The target is a PTS EIIB type-2 domain-containing protein from Eubacteriales: MYKIMTICVNGVGTSIMAKKLVSNSISELGYNIKDIEIDETSFSKVETVSCDLLITTAGLGERIPDSVRSHIDVVTVVNMISGKEKMKEALKPYLEKAANDGLISKK

Our starting antibody Fv, with its heavy and light chains each numbered sequentially, is: VH: EVQLVQSGAEVKKPGESLKISCRGSGYFAPADWLGWVRQMPGKGLEWMGIILFADSFIRYSPSFQGQVTISADKSINTAYLQWSSLKASDTAMYYCARWSLRAPRSKRPFDYWGQGTLVTVSS VL: DIQMTQSPSSLSASVGDRVTITCRASQSVGKFLNWYQQKPGKTPKLLIYAASNLQSGVPSRFSGSGSGTDFTLTISSLQPEDFATYYCQQYPSLPTHSFGQGTKVEIK

Structure prediction before any mutation:
Amino acid sequence: MYKIMTICVNGVGTSIMAKKLVSNSISELGYNIKDIEIDETSFSKVETVSCDLLITTAGLGERIPDSVRSHIDVVTVVNMISGKEKMKEALKPYLEKAANDGLISKK
Amino acid sequence: EVQLVQSGAEVKKPGESLKISCRGSGYFAPADWLGWVRQMPGKGLEWMGIILFADSFIRYSPSFQGQVTISADKSINTAYLQWSSLKASDTAMYYCARWSLRAPRSKRPFDYWGQGTLVTVSS
Amino acid sequence: DIQMTQSPSSLSASVGDRVTITCRASQSVGKFLNWYQQKPGKTPKLLIYAASNLQSGVPSRFSGSGSGTDFTLTISSLQPEDFATYYCQQYPSLPTHSFGQGTKVEIK
């Protein structure tokens, strides 16, 4: 499973909306959702996060430690719960990398 | 397959400017890291700095901060290493290299290296 | 900044010998350490990634071990093509992906 983690502000009340936005964006880019696990984490836990791709907002992205960026792909977006075309644009190069690595497949 | 192709050898004088290039051919993943490595004659490998093409993330080794400029043109999958004023001590082999952080789970080869660009700076 | 120290800086060995090279980091790097081989006039070649994983196409006589600050590259039975310089590299510490100073393996 290719593992994606999202970080929203405080991580409360938006996890279903963020997960749905990310899931729909991946599906519209033509990838199999069944290859991908999407979960939420909080910024307070970021130093111990274990995933392949971390999605967060630009403000929080600036605060992601270099120790995390050195071994986890990090992408920032303007809006975690709406803006599907912006989400697709941000995810595209990372999903292409994952597919080329054989971690996910086209549907 | 991925290949990194570097620009040709350079013979320069102190004080001259120089920009060398590293172009990805075949599949090039802009979400992977690309870095520059110096090897002075008879010496070890020195990491100079890195760039992530997918965003504007650039980091320099402290030893090279302010000494060189790393840049990229992602429309042609090309990274650059640039000096505004060369010194004789810049004489070295310069490599570009790419690797993936997800090595245990990747099915692609990791750690592609360019062939090197020899830079000679002498009076 | 993380300092990477290799030991020894050089060694002489015969074909068939077991060779051990060590790398120490000034602070923990977890398992994020690579080993490279470089022959004169050639580009470096990745042997071991993430401390102990053998890169595809690398002979099984090469192995890596360790975590945290202390790492070892072992060649179980040295072959003629193994005479080269070996480098460790840590990669979780930005802004640099520091290399060790290298270990030259020469014919006795």
């Amino acid at each position: 499973m290719y593992k994606i983690m999202t970080i929203c502000v405080n991580g409360v009340g938006t996890s279903i909306m963020a997960k749905k936005l990310v899931s729909n964006s991946i599906s519209e880019l033509g990838y199999n959702i069944k290859d991908i696990e999407i979960d939420e984490t909080s910024f307070s836990k970021v130093e111990t996060v274990s995933c392949d791709l971390l999605i967060t907002t630009a403000g929080l992205g600036e605060r992601i430690p270099d120790s995390v960026r050195s071994h986890i792909d990090v992408v920032t977006v303007v809006n975690m719960i709406s803006g599907k075309e912006k989400m697709k644009e941000a995810l595209k190069p990372y999903l292409e990398k994952a597919a080329n690595d054989g971690l996910i497949s086209k549907k | 397959e991925v290949q990194l192709v570097q620009s040709g050898a350079e013979v320069k004088k102190p004080g001259e400017s120089l920009k060398i290039s590293c172009r990805g051919s075949g599949y090039f993943a802009p979400a992977d890291w690309l870095g520059w490595v110096r090897q002075m004659p008879g010496k070890g490998l020195e990491w100079m700095g890195i760039i992530l093409f997918a965003d504007s993330f650039i980091r320099y080794s402290p030893s090279f901060q302010g000494q060189v400029t790393i840049s990229a043109d992602k429309s042609i999958n090309t990274a650059y290493l640039q000096w505004s004023s060369l010194k004789a001590s810049d004489t070295a082999m310069y490599y570009c290299a790419r690797w993936s952080l997800r090595a245990p789970r990747s099915k692609r080869p990791f750690d592609y290296w360019g062939q090197g660009t020899l830079v000679t700076v002498s009076s | 900044d993380i300092q990477m120290t290799q030991s020894p800086s050089s060694l002489s060995a015969s074909v068939g010998d077991r060779v051990t090279i060590t790398c120490r980091a000034s602070q923990s790097v977890g398992k994020f350490l690579n080993w490279y081989q470089q022959k004169p006039g050639k580009t470096p070649k990745l042997l071991i990634y993430a401390a102990s994983n053998l890169q595809s196409g690398v002979p099984s006589r090469f192995s890596g071990s360790g975590s945290g600050t202390d790492f070892t590259l072992t060649i179980s039975s040295l072959q003629p093509e193994d005479f080269a310089t070996y480098y460790c590299q840590q990669y979780p510490s930005l802004p640099t992906h520091s290399f060790g100073q290298g270990t030259k393996v020469e014919i006795k």

Every structure and every verdict on binding here is predicted by computation, and none is measured.

We begin with light F32W, in CDR-L1, which ranks about level with the starting design. Phenylalanine rests against target H71, and the larger tryptophan does the same without finding another partner. The start remains our reference, the design to beat.

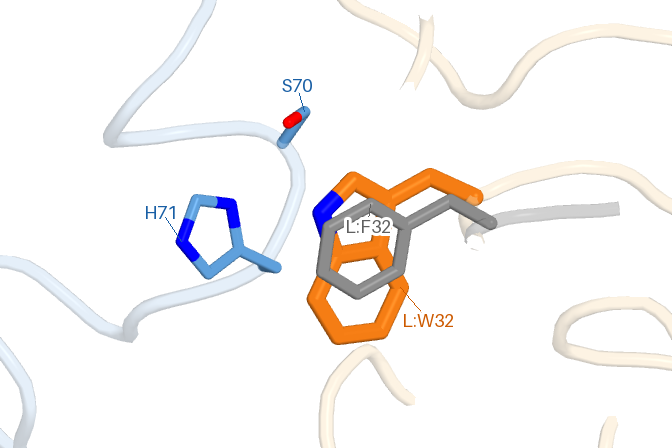
Light F32W near target S70 and H71, with the old side chain gray, the new one orange and target residues blue. Each close-up shows one of several predicted models, with close polar atoms joined by dashes; a bond that most other predictions lack is treated as absent in the text.

Round two, light P92T in CDR-L3, ranks better. Proline only grazes target S70, whereas threonine hydrogen-bonds through its backbone to target H71. Next door, light S93 gains a bond to the backbone of target S67, although heavy L101 loses its packing against target S70. Removing the rigid proline may let the loop settle differently. This becomes the reference.

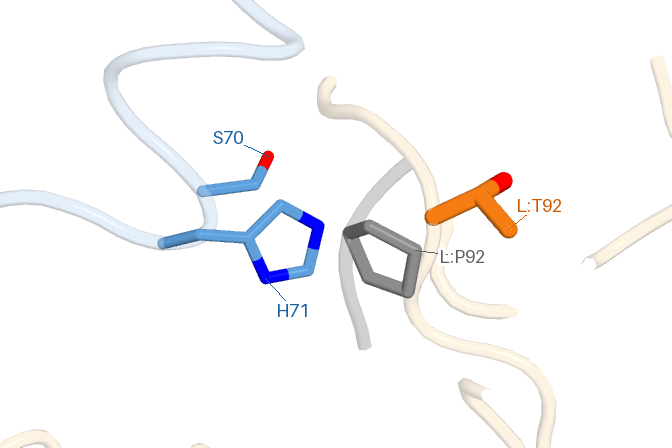
Light P92T beside target S70 and H71.

Next comes heavy L101R, in CDR-H3, and the model finds it far less likely to bind. Leucine lies against target H71 and I72; with arginine, the antibody cannot be placed reliably. A long, charged side chain seems ill suited to this spot, so leucine stays.

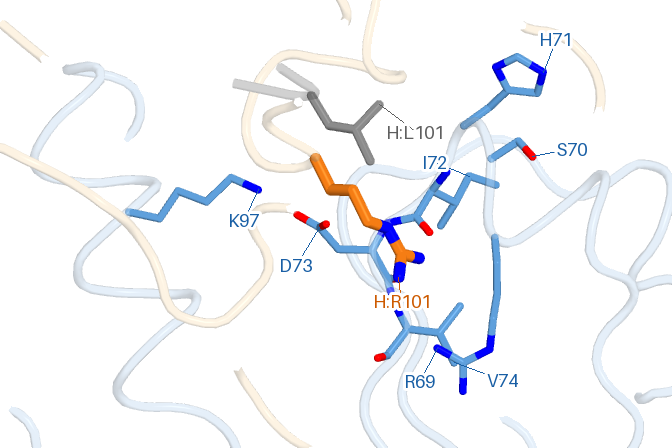
Heavy L101R laid onto the reference pose, near target H71, I72 and D73.

Round four pairs heavy L101N with light L94S, in CDR-L3, and ranks worse. In the reference, heavy L101 meets target H71 and I72, while light L94 leans on target D66 and bonds through its backbone to target S70. The variant's pose is uncertain. Lost hydrophobic packing is a plausible cause, at either position.

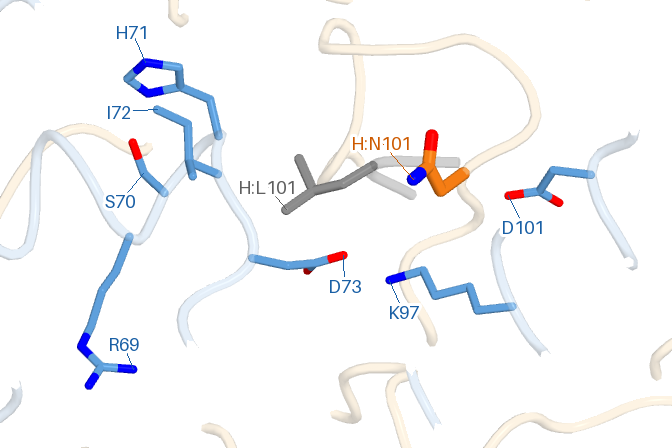
Heavy L101N among target S70, H71, I72 and D73.

Combining heavy K107T, in CDR-H3, with light L94S ranks far worse. Both replacements shorten side chains that touch the target, at H71 and D66 respectively. They may no longer reach, but we have no dependable pose to check.

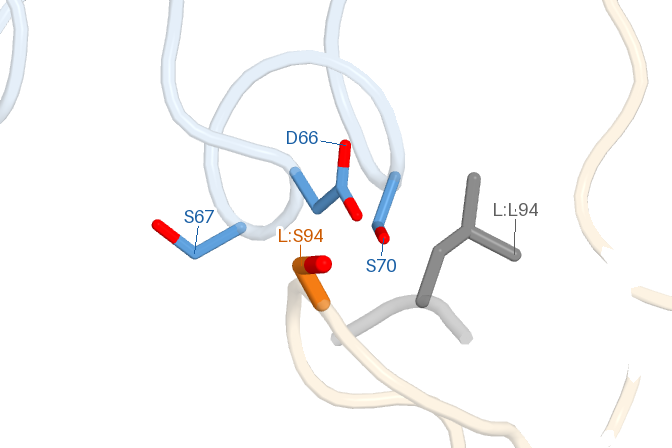
Light L94S laid onto the reference pose, by target D66, S67 and S70.

Light S93A/L94K, in round six, is much less likely to bind, by the model. Alanine lacks the hydroxyl that serine offers to the backbone of target S67. Lysine might be expected to pair with target D66, where leucine rests, yet no convincing complex emerges. Either replacement could be responsible.

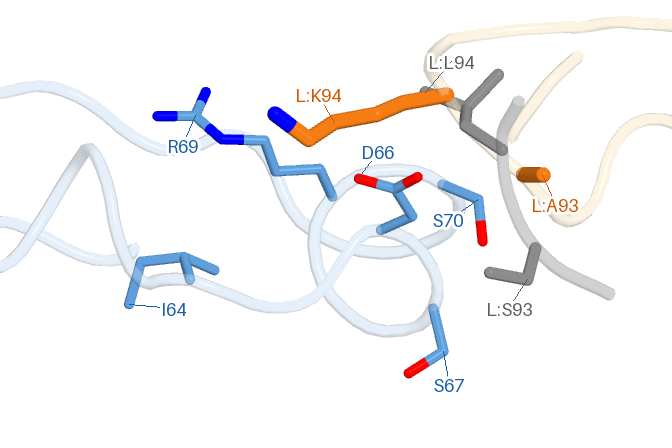
Light S93A/L94K near target D66, S67 and S70.

Round seven joins heavy K107R to light T96N, in CDR-L3, and the pair ranks better. Arginine keeps lysine's packing against target H71 and adds a hydrogen bond to that residue's backbone. Light position 96 has no lasting target contact before or after. The new bond is a tempting explanation, though neither replacement is tested alone. Both enter the reference.

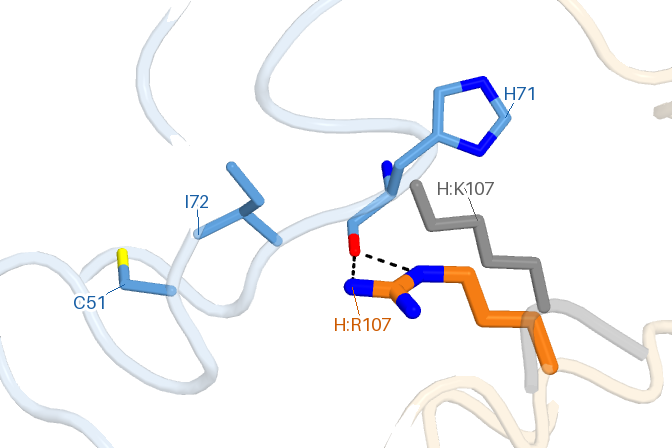
Heavy K107R with target C51, H71 and I72.

Now take heavy S100R/A103R, in CDR-H3, with light L94I. By the model, this design is more likely to bind. Heavy S100 has no stable target partner, but the arginine lies along target K97, hydrogen-bonds to target N100 and forms a salt bridge with target D101. At heavy 103, simple packing against target D52 becomes a salt bridge. Light I94 preserves leucine's contacts.

There are costs: heavy D32 loses its salt bridge to target K97, and light Y91 and H97 lose hydrogen bonds to the target. Pairing arginines with acidic residues may outweigh these, and we carry all three replacements forward.

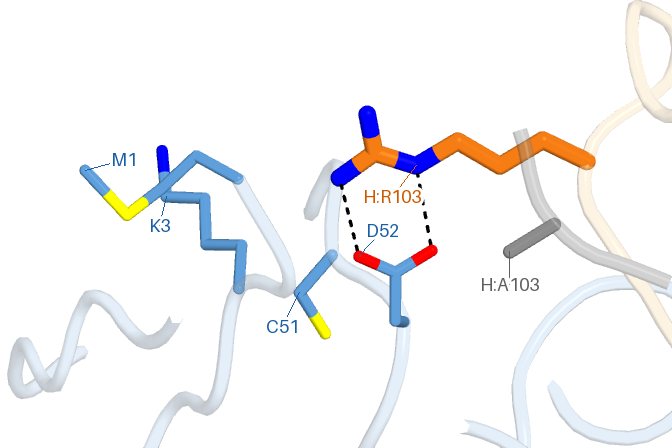
Heavy A103R near target M1 and D52, with the old binder laid onto the new pose.

Heavy F53L/L101R, in round nine, ranks far worse. Heavy F53, in CDR-H2, makes no persistent contact with the target. Heavy L101, however, now nestles against target S70, H71, I72 and D73, with a backbone bond to target K97. The variant has no trustworthy pose, and round three makes the arginine our main suspect.

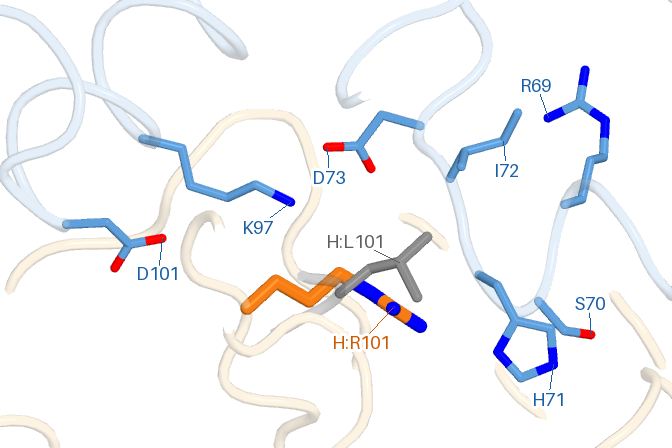
Heavy L101R laid onto the reference pose, beside target S70 to D73 and K97.

Round ten brings heavy A29I, in CDR-H1, and light T92L, which together rank better. Where alanine has no regular contact, isoleucine reaches target E96 and K97, whose side chains offer nonpolar stretches despite their charged tips. Light L92 keeps the backbone bond to target H71, suggesting that threonine's hydroxyl is dispensable. The added packing may explain the gain, and the reference takes both replacements.

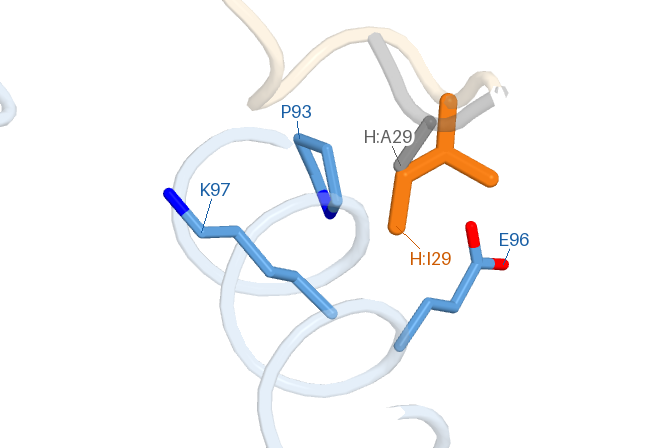
Heavy A29I beside target P93, E96 and K97.

With heavy L101R/F110N and light S93G, predicted binding becomes far less likely. Heavy R101 trades leucine's broad packing for a salt bridge to target D73. Glycine gives up serine's hydrogen bond to target S70, while heavy 110, in CDR-H3, has no consistent target contact in either form. The salt bridge apparently cannot cover the losses.

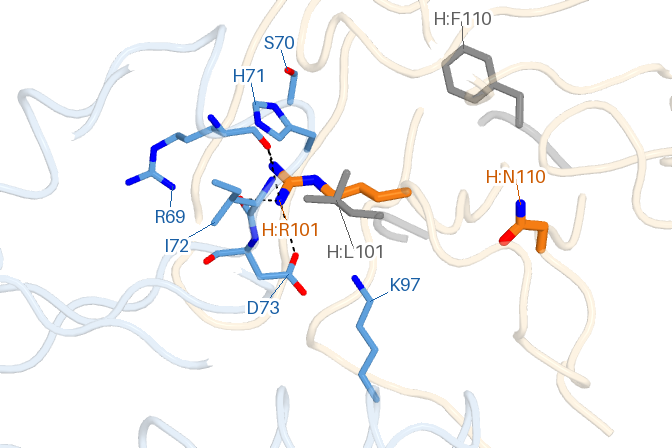
Heavy L101R/F110N with target R69 to D73 and K97.

Round twelve applies heavy L101R alone, and it ranks far worse. Leucine's fit along target S70 to D73 gives way to an unresolved pose, so even this improved reference does not tolerate the replacement.

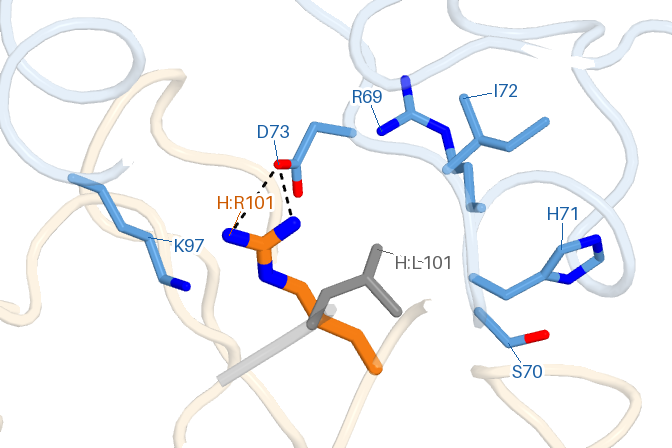
Heavy L101R near target S70, H71, I72 and D73.

Heavy L101R with light P95E, in CDR-L3, also ranks far worse. Here the arginine looks well connected: it bonds to the backbones of target R69 and I72 and pairs with target D73, though it keeps only part of leucine's packing. Meanwhile, glutamate puts a negative charge beside target D66, which proline merely brushes, probably adding repulsion. Extra polar contacts need not make a better design.

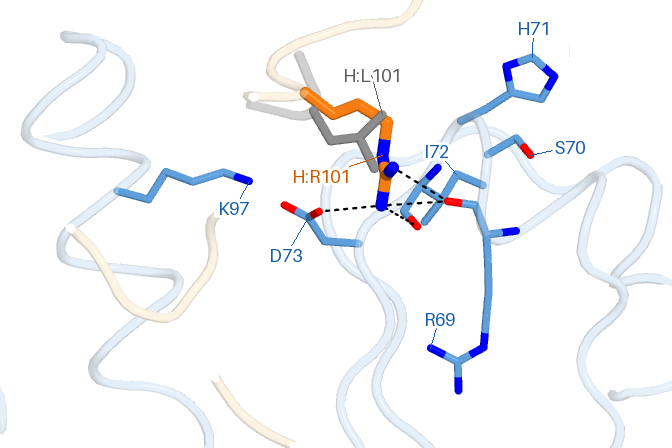
Heavy L101R among target R69, I72, D73 and K97.

In round fourteen, the model rates heavy F57L/L101R much less likely to bind. Along with the central leucine, it removes a CDR-H2 aromatic ring that rests on target R69. No reliable pose results, and we cannot separate out the ring's contribution.

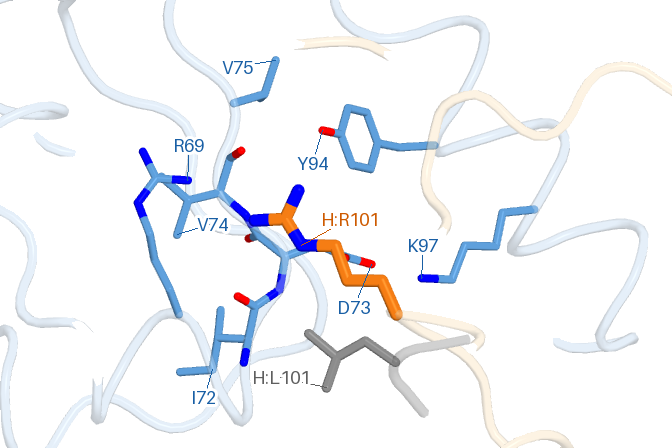
Heavy L101R laid onto the reference pose, near target R69, I72 and D73.

Then we have heavy A54V/L101R, which ranks far worse. In CDR-H2, valine extends alanine's contact with target Y94 to target P93. But the arginine holds only target H71, and heavy R107 loses its grip on that histidine. The disturbance in CDR-H3 seems to swamp anything valine offers.

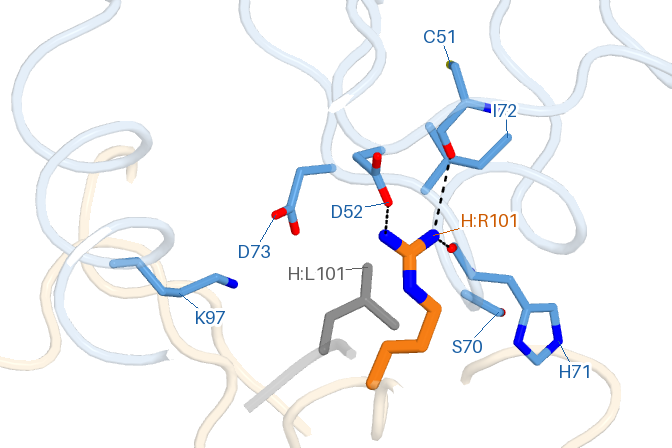
Heavy L101R with target D52, S70, H71 and I72.

Round sixteen is heavy W33H, in CDR-H1, and its ranking is far worse. Tryptophan only skims target R69, and histidine keeps no stable target contact. So small a change does not explain the result; perhaps the large ring supports the neighbouring loops.

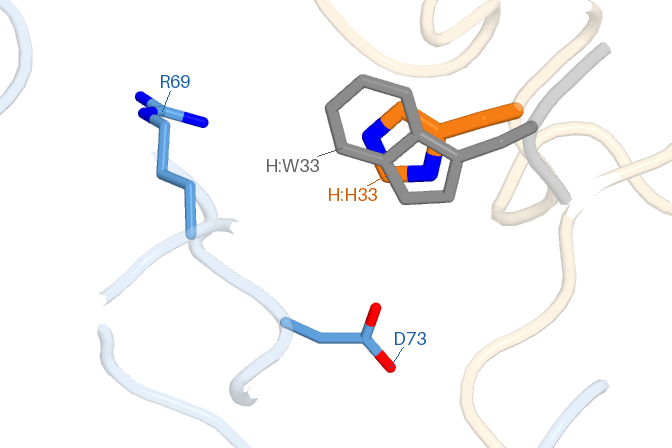
Heavy W33H near target R69 and D73.

Heavy R100I/L101G leaves the design far less likely to bind, according to the model. Isoleucine loses arginine's hold on target K97, N100 and D101, and glycine reduces leucine's packing to a faint touch on target S70. Heavy R102 also loses its salt bridge to target D101. Heavy D32 regains its bridge to target K97, evidently too little to compensate, and the reference stands.

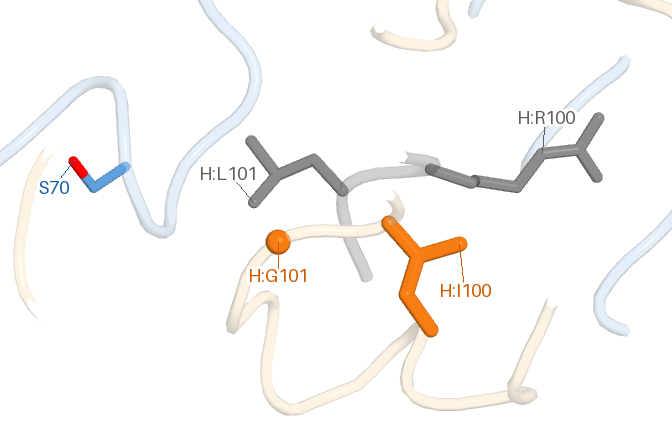
Heavy R100I/L101G near target S70, with the old binder laid onto the new pose.

The best design, then, comes from round ten. It carries heavy A29I/S100R/A103R/K107R and light P92L/L94I/T96N, ranks far better than the start, and has a confidently predicted interface.

Its sequence is: VH: EVQLVQSGAEVKKPGESLKISCRGSGYFIPADWLGWVRQMPGKGLEWMGIILFADSFIRYSPSFQGQVTISADKSINTAYLQWSSLKASDTAMYYCARWRLRRPRSRRPFDYWGQGTLVTVSS VL: DIQMTQSPSSLSASVGDRVTITCRASQSVGKFLNWYQQKPGKTPKLLIYAASNLQSGVPSRFSGSGSGTDFTLTISSLQPEDFATYYCQQYLSIPNHSFGQGTKVEIK

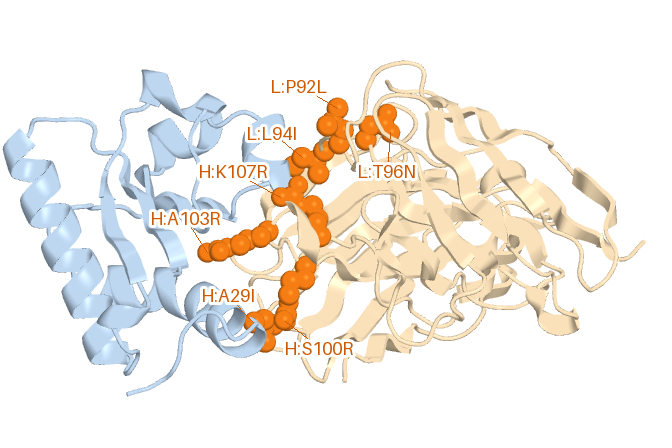
The whole final complex, with the target pale blue, the binder pale orange and side chains that differ from the start as orange spheres.

So what does this target want? The predictions favor leucine at heavy 101, against target S70 to D73, flanked by arginines: heavy 100 and 102 for target D101, heavy 103 for target D52, and heavy 107 for target H71. The favored design also sets isoleucine at heavy 29 against target E96 and K97, and a hydrophobic side chain at light 94 against target D66, though these choices, like the new arginines, are tested only in combination. Light 92 bonds through its backbone as either threonine or leucine, and light 93 supplies a serine hydroxyl to target S70.

The predictions argue most clearly against arginine at heavy 101, despite the acidic target D73 nearby, and against trading heavy W33 for histidine. More tentatively, they disfavor asparagine or glycine at heavy 101, serine or lysine at light 94, and negative charge beside target D66.